The target is a carrier domain-containing protein from Verrucomicrobiae.

Target sequence: METQTLIERFLVEEILVGTREALGATEPLVGPGGLLDSLGLLRLIQFLEETFQIRVGDGDVGEEHFGTLERLARFVDSKRAEGERS

Starting nanobody, numbered sequentially along the chain: QVQLVESGGGLVQPGGSLRLSCAASGFFIMIYRLSWVRQAPGEGFEWVSSIDVLGSTEDGDSAKGRFTTSRDDAKNTLYLQMSNLQPEDTGVYYCATSRPYDPPDDYSSWGQGTQVTVSS

Backbone model:
């Protein structure tokens, strides 16, 4: 299952329960106009670390990586590739 | 790229007021406990106040009744409203972040500080 699909499923089923069935790849997730509040973002980070066996550091949580679903999926894939080598 | 920049300091007379700002860039502050810490000339660091991710504040003895800490996560900014300032409040004021589950004084990032001087 693709990284983006797993993340979308988690967000729809666990965080945004009952409000929608899907997310646009470029919809704002975090930041101005974003869908996630602080607690939702913390739960998302926990899910990412547990599901993909990656570490999300302080410098990682910003618009570049967490701003949209597609950016987040790209960030997760990048971290997974790093973890396989180290 | 992770950066905290304090501003709003300056010279003020006893009894005066100042509003400090701490602007964050490169990361979202919304998942962090945010703190104000100050250092008077020749002294160590003194914790002033903190605000958690839900907006709940804790104040040190020096801040109670006079200072109000707030956050605006949409603007990625922490604020400190100071009133009834006294010469003892003189110092460099820093903002700092900590993770909600880390020890309270285990700060992840610090700003460069802004000078507050209370003098007649």
């Amino acid at each position: 299952m693709e990284t983006q699909t797993l993340i979308e499923r988690f967000l729809v089923e666990e965080i945004l329960v009952g409000t929608r069935e899907a997310l646009g790849a470029t919809e704002p997730l975090v930041g101005p106009g974003g869908l996630l509040d602080s607690l939702g973002l913390l739960r998302l980070i926990q899910f990412l670390e547990e599901t993909f066996q990656i570490r999300v550091g302080d410098g990682d949580v910003g618009e570049e990586h967490f701003g949209t679903l597609e950016r987040l999926a790209r960030f997760v894939d990048s971290k997974r590739a790093e973890g396989e080598r180290s | 790229q992770v950066q905290l920049v304090e501003s709003g300091g300056g010279l003020v007379q006893p009894g005066g007021s100042l509003r400090l700002s701490c602007a964050a860039s490169g990361f979202f502050i919304m998942i962090y406990r945010l703190s104000w810490v100050r250092q008077a000339p020749g002294e160590g660091f003194e914790w002033v106040s903190s605000i958690d991710v839900l907006g709940s504040t804790e104040d040190g003895d020096s801040a109670k009744g006079r200072f109000t800490t707030s956050r605006d996560d949409a603007k990625n900014t922490l604020y400190l409203q100071m009133s009834n300032l006294q010469p003892e409040d003189t110092g460099v004021y820093y903002c700092a972040t900590s993770r909600p589950y880390d020890p309270p004084d285990d700060y992840s990032s610090w700003g460069q500080g802004t000078q507050v001087t209370v003098s007649s």

All structures and binding effects described here are computed predictions, not measurements.

## Candidate 1: Y32->P/D52->N

The double edit Y32->P/D52->N makes a far poorer predicted binder than the starting nanobody, which remains the working design. Binder Y32, in CDR1, rests against target D58 and hydrogen bonds to it, while binder D52, in CDR2, has no consistent contact. After the edits, the nanobody cannot be placed reliably on the target. Proline removes the tyrosine hydroxyl and may distort the loop, but the effects of the two edits cannot be separated.

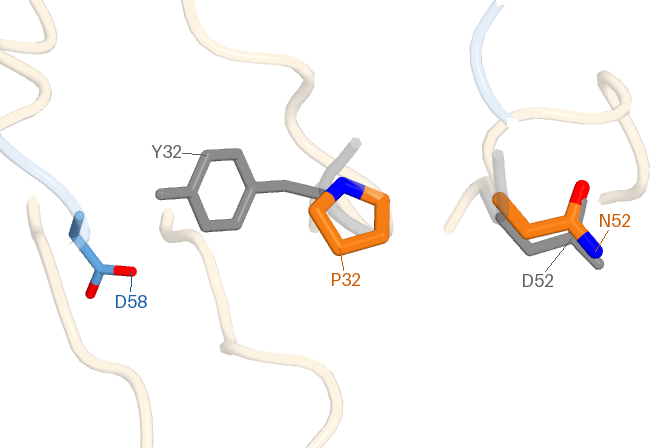
Y32->P/D52->N laid onto the earlier design's pose near target D58, with old side chains in gray, new ones in orange and the target in blue. Throughout, dashed lines are the polar contacts of just the one model drawn; the description keeps to bonds found in a majority of the models.

## Candidate 2: Y32->R

Y32->R alone also gives a far poorer predicted binder. Arginine might seem a natural partner for the negative charge of target D58, yet the tyrosine's contacts give way to an uncertain binding arrangement. Opposite charge is apparently not enough here, perhaps because a flexible chain cannot stand in for a ring that holds its hydroxyl in place.

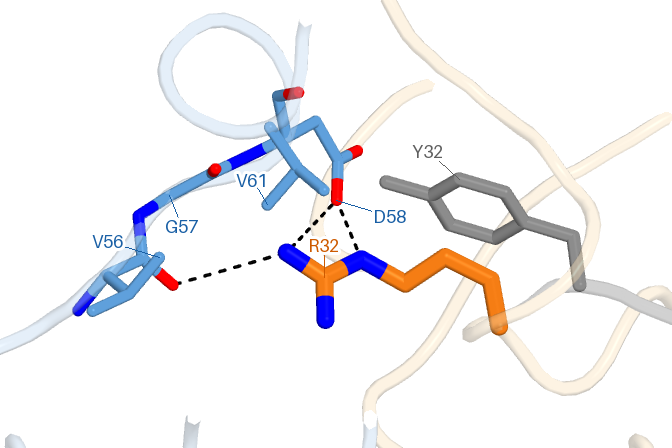
Y32->R with target V56, G57, D58 and V61.

## Candidate 3: S108->R

With S108->R in CDR3, the nanobody is a better predicted binder, and this becomes the working design. Serine hydrogen bonds to target D58, whereas arginine lies against that aspartate and forms a salt bridge with it. The added reach and charge probably account for the gain. Arginine can therefore suit D58, depending on which binder position presents it.

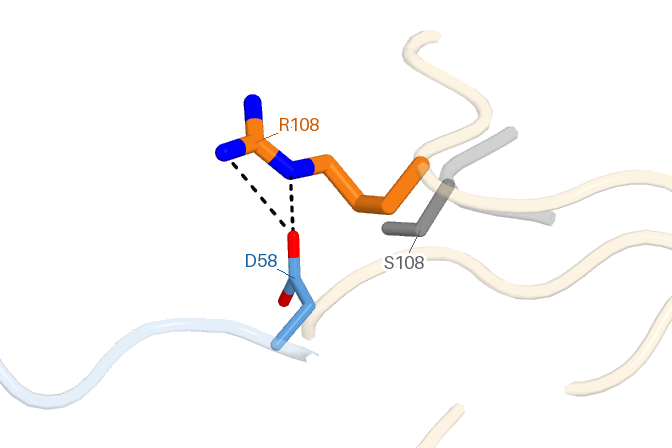
S108->R beside target D58.

## Candidate 4: R99->H

Elsewhere in CDR3, R99->H yields a poorer predicted binder than the working design. Binder R99 forms a salt bridge with target D58 and a hydrogen bond to the backbone of target V56. Histidine, shorter and mostly neutral, keeps no lasting contact. The arginine does sit near the like charge of target R55, but its favorable interactions seem to outweigh that repulsion.

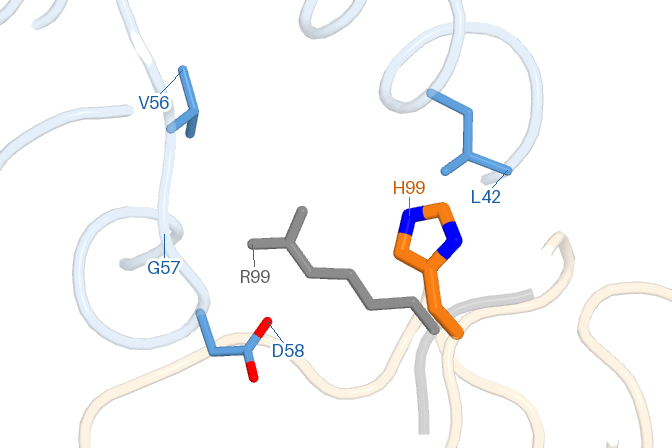
R99->H with target L42, V56, G57 and D58.

## Candidate 5: P100->N

The CDR3 edit P100->N produces a much poorer predicted binder. Proline sits against L42 on a target helix, and asparagine only grazes it. A polar amide is likely a bad match for this hydrophobic neighbor, whose side chain offers no hydrogen bond to replace those the amide makes with water.

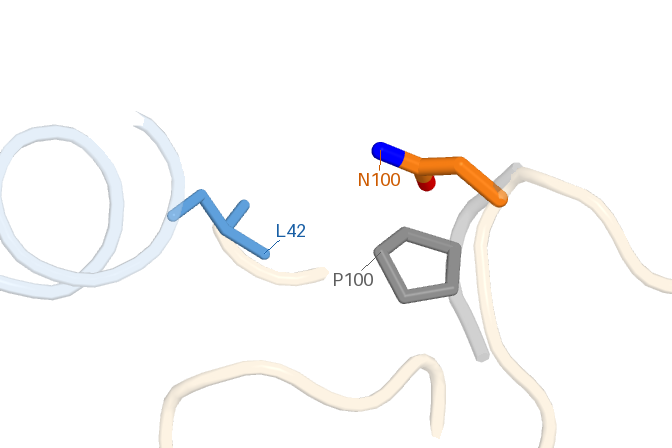
P100->N next to target L42.

## Candidate 6: Y32->H

A poorer predicted binder results from Y32->H. In the working design, the tyrosine leans on target D58 and hydrogen bonds to both its side chain and its backbone. Histidine still touches D58 but loses the hydrogen bonds. This suggests that a ring does only part of the job, and that the reach of the tyrosine hydroxyl matters too.

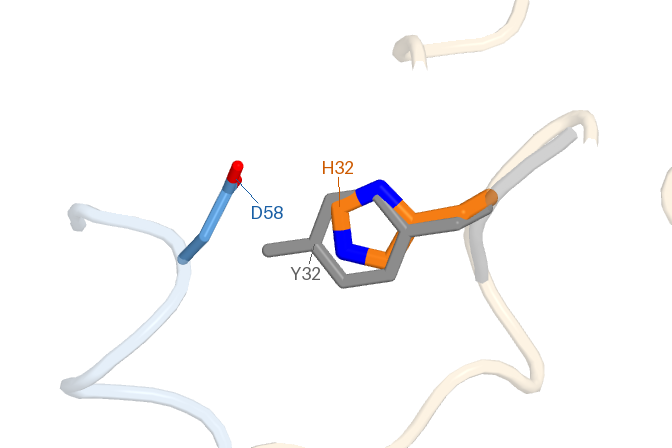
Y32->H beside target D58.

## Candidate 7: S56->R

S56->R, in the binder's CDR2, leaves predicted binding about the same and is not carried forward. Neither serine nor arginine makes a consistent contact with the target. Extra positive charge seems to do little when it has no partner.

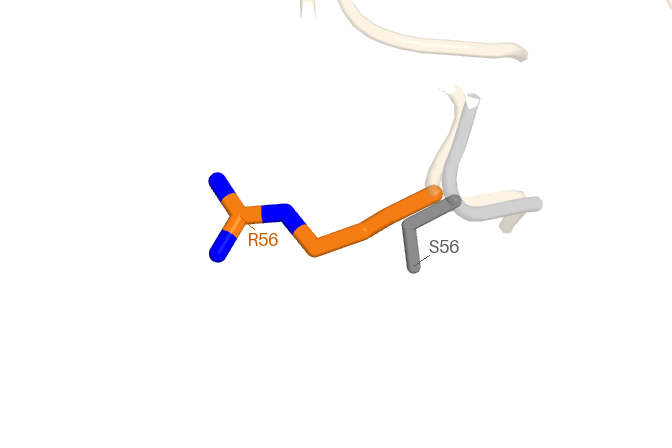
Binder S56->R, with no target residue close enough to be drawn.

## Candidate 8: I31->V

The conservative CDR1 edit I31->V makes the nanobody a poorer predicted binder. Isoleucine nestles among target L41, L42 and I45 on a helix and V61 on a loop. Valine, one carbon smaller, keeps L41 and L42 but no longer reaches I45 or V61. It probably leaves this hydrophobic patch underfilled.

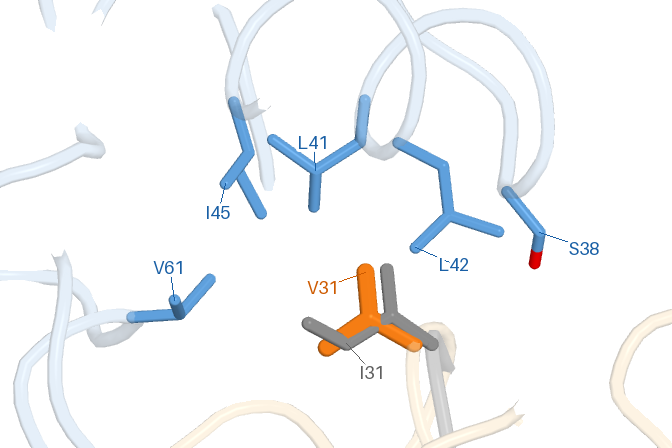
I31->V with target S38, L41, L42, I45 and V61.

## Candidate 9: F28->W

F28->W, also in CDR1, gives a better predicted binder and joins S108->R in the working design. Phenylalanine lies against target V30, G31, V61, G62 and E63, with a backbone-to-backbone hydrogen bond to V61. Tryptophan gives up G31, keeps the rest and extends to target L41 and F66.

Nearby, binder F27 now meets target G59, and binder M30 meets target V30. The likely explanation for the gain is that the larger ring covers more hydrophobic surface and helps the surrounding loop settle against the target.

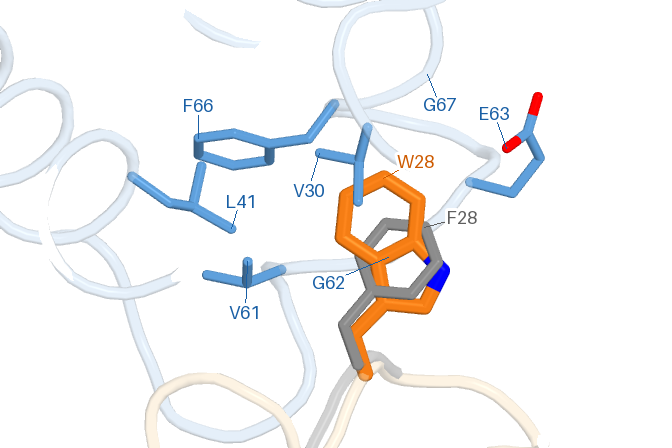
F28->W with target V30, L41, V61, G62, E63, F66 and G67.

## Candidate 10: W28->H

W28->H turns the working design into a far poorer predicted binder. Where tryptophan spans target V30, L41, V61 and F66, the histidine version has no dependable placement, so its contacts cannot be read. A smaller, more polar ring is plausibly unable to cover this largely nonpolar site.

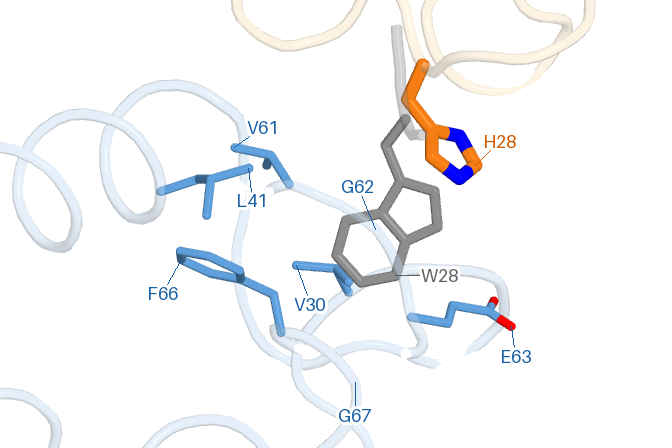
W28->H with target V30, L41, V61, G62, E63, F66 and G67.

## Candidate 11: Y32->A/R108->T

Together, Y32->A/R108->T make a poorer predicted binder. Both edits affect target D58: alanine loses the tyrosine's hydrogen bond, and threonine offers a hydrogen bond in place of the arginine's salt bridge. Binder V2 and F27 also leave target G59, with F27 moving against D58. Reduced polar pairing with the aspartate is a reasonable explanation, though each edit's share is unknown.

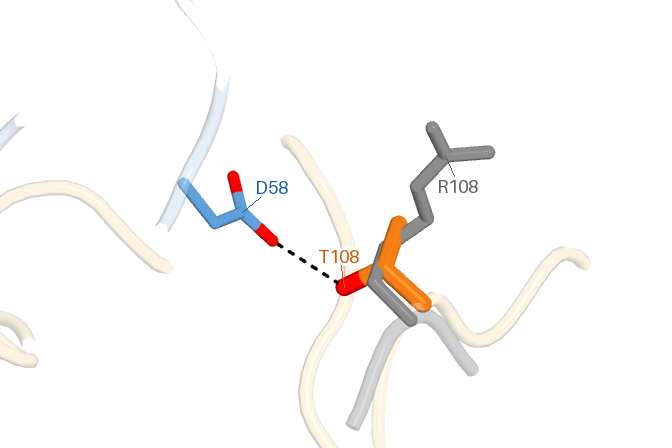
The R108->T edit beside target D58.

## Candidate 12: W28->N

The candidate carrying W28->N is a much poorer predicted binder. The tryptophan's broad contact with target V30, L41, F66 and the V61 to E63 stretch is replaced by a complex too uncertain to interpret. As with histidine, the result points to a need for a large hydrophobic ring at binder position 28.

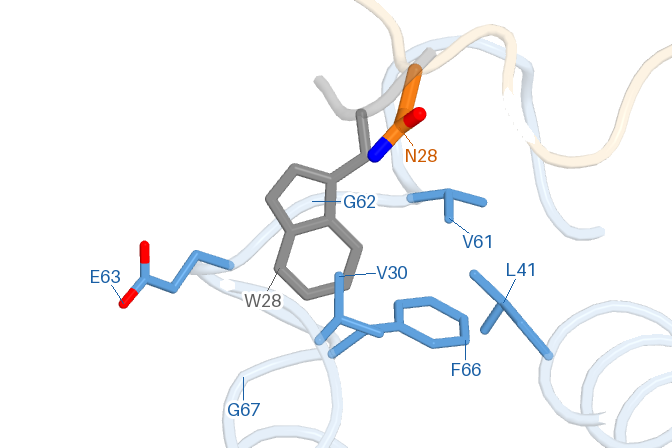
W28->N with target V30, L41, V61, G62, E63, F66 and G67.

## Candidate 13: I29->L/P100->A

I29->L/P100->A produces a better predicted binder, and both edits enter the working design. Binder position 29, in CDR1, has no regular target contact as either isoleucine or leucine. In CDR3, alanine keeps the proline's contact with target L42, and neighboring binder Y101 now touches that leucine too.

Removing proline may free the loop to bring Y101 in while keeping position 100 nonpolar. However, binder L29 could also help by adjusting CDR1, so neither edit can take the credit alone.

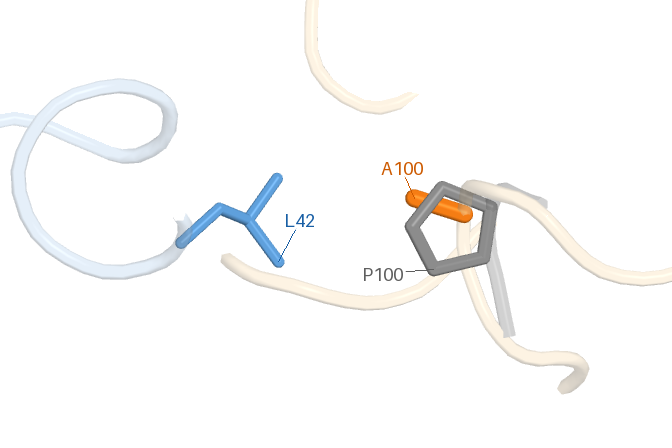
The P100->A edit next to target L42.

## Candidate 14: F27->N/W28->F

After F27->N/W28->F in CDR1, the nanobody is a far poorer predicted binder. Its position on the target shifts. Asparagine loses the contact binder F27 had with target G59, and binder F28 leaves the tryptophan's site for target F10 and E14. Binder V2 and M30 also part from target G59 and V30, respectively.

Phenylalanine at position 28 occupies the original site in the starting design. That casts suspicion on F27->N or on the combination, but no candidate tests F27->N alone.

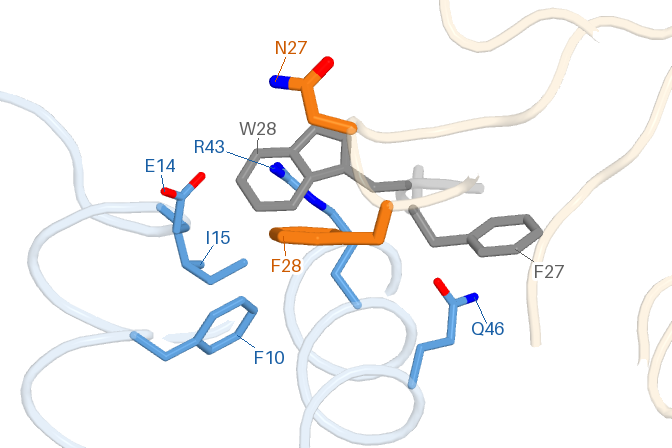
F27->N/W28->F, with the old binder laid onto the new pose near target F10, E14, I15, R43 and Q46.

## Candidate 15: I31->L

I31->L swaps one isomer for another and gives a far poorer predicted binder. Isoleucine fits against target L41, L42 and V61, while the leucine version finds no well-defined way to sit on the target. The two have the same size and similar hydrophobicity, but leucine branches farther from the backbone. Taken with the valine result, this suggests that the site is sensitive to shape as well as size.

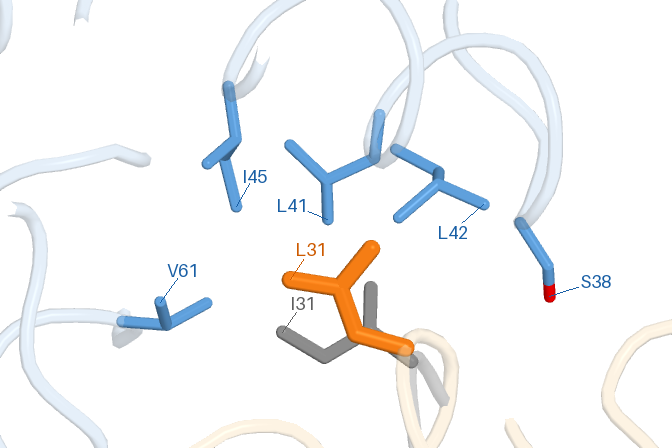
I31->L with target S38, L41, L42, I45 and V61.

## Candidate 16: Y32->H

Repeated on the current working design, Y32->H yields a far poorer predicted binder. Histidine again touches target D58 without the tyrosine's hydrogen bond, and a new contact between binder V53 and target L42 evidently does not compensate. The penalty is larger than in candidate 6, a difference the contacts do not explain.

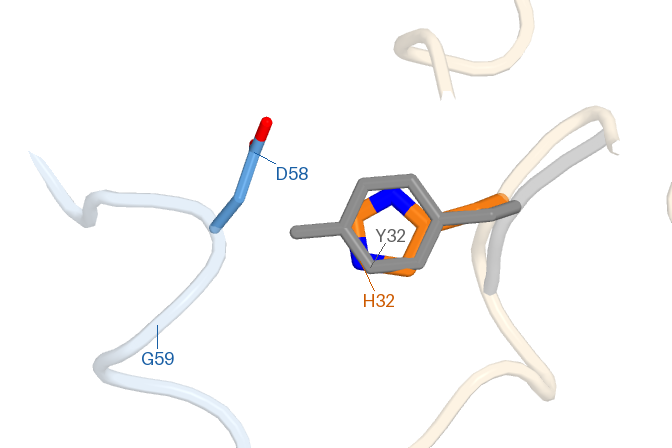
Y32->H with target D58 and G59.

## What this target wants

The best design overall is candidate 13, which carries F28->W/I29->L/P100->A/S108->R. It is a far better predicted binder than the starting nanobody, and its interface is modelled with confidence.

Final sequence: QVQLVESGGGLVQPGGSLRLSCAASGFWLMIYRLSWVRQAPGEGFEWVSSIDVLGSTEDGDSAKGRFTTSRDDAKNTLYLQMSNLQPEDTGVYYCATSRAYDPPDDYRSWGQGTQVTVSS

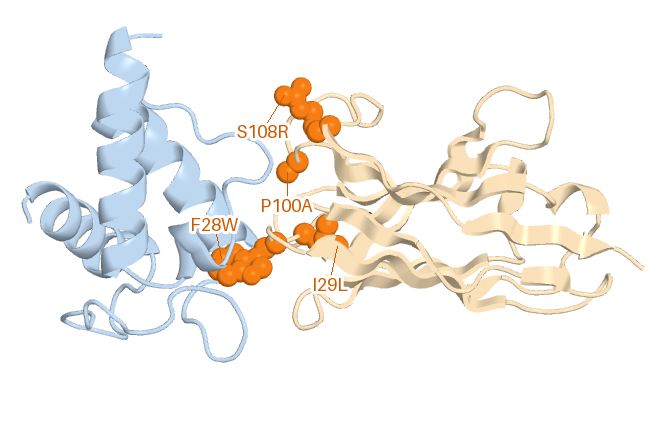
The whole final complex, with the target in pale blue, the binder in pale orange and the side chains that differ from the start as orange spheres.

The predictions favor closely fitted hydrophobic side chains in CDR1. Binder position 28 does best with tryptophan, spanning target V30, L41, V61 and F66, and position 31 with isoleucine, against target L41, L42 and V61. In CDR3, a small nonpolar residue at position 100 appears to suit target L42, with binder Y101 alongside. Binder V2 and F27 at target G59, binder M30 around target S38 and binder L54 at target L39 complete the interface, though none is tested individually.

The predictions also favor surrounding target D58 with polar partners: a hydrogen bond from binder Y32 and salt bridges from binder R99 and R108. Added positive charge away from the interface, at binder position 56, brings no predicted benefit.

The binder edits they disfavor are smaller polar residues at 28, asparagine at 100, loss of the arginines that reach D58, and every replacement tried for Y32. Even valine or leucine at 31 lowers predicted binding, so a similar side chain is not necessarily a safe substitute against this target.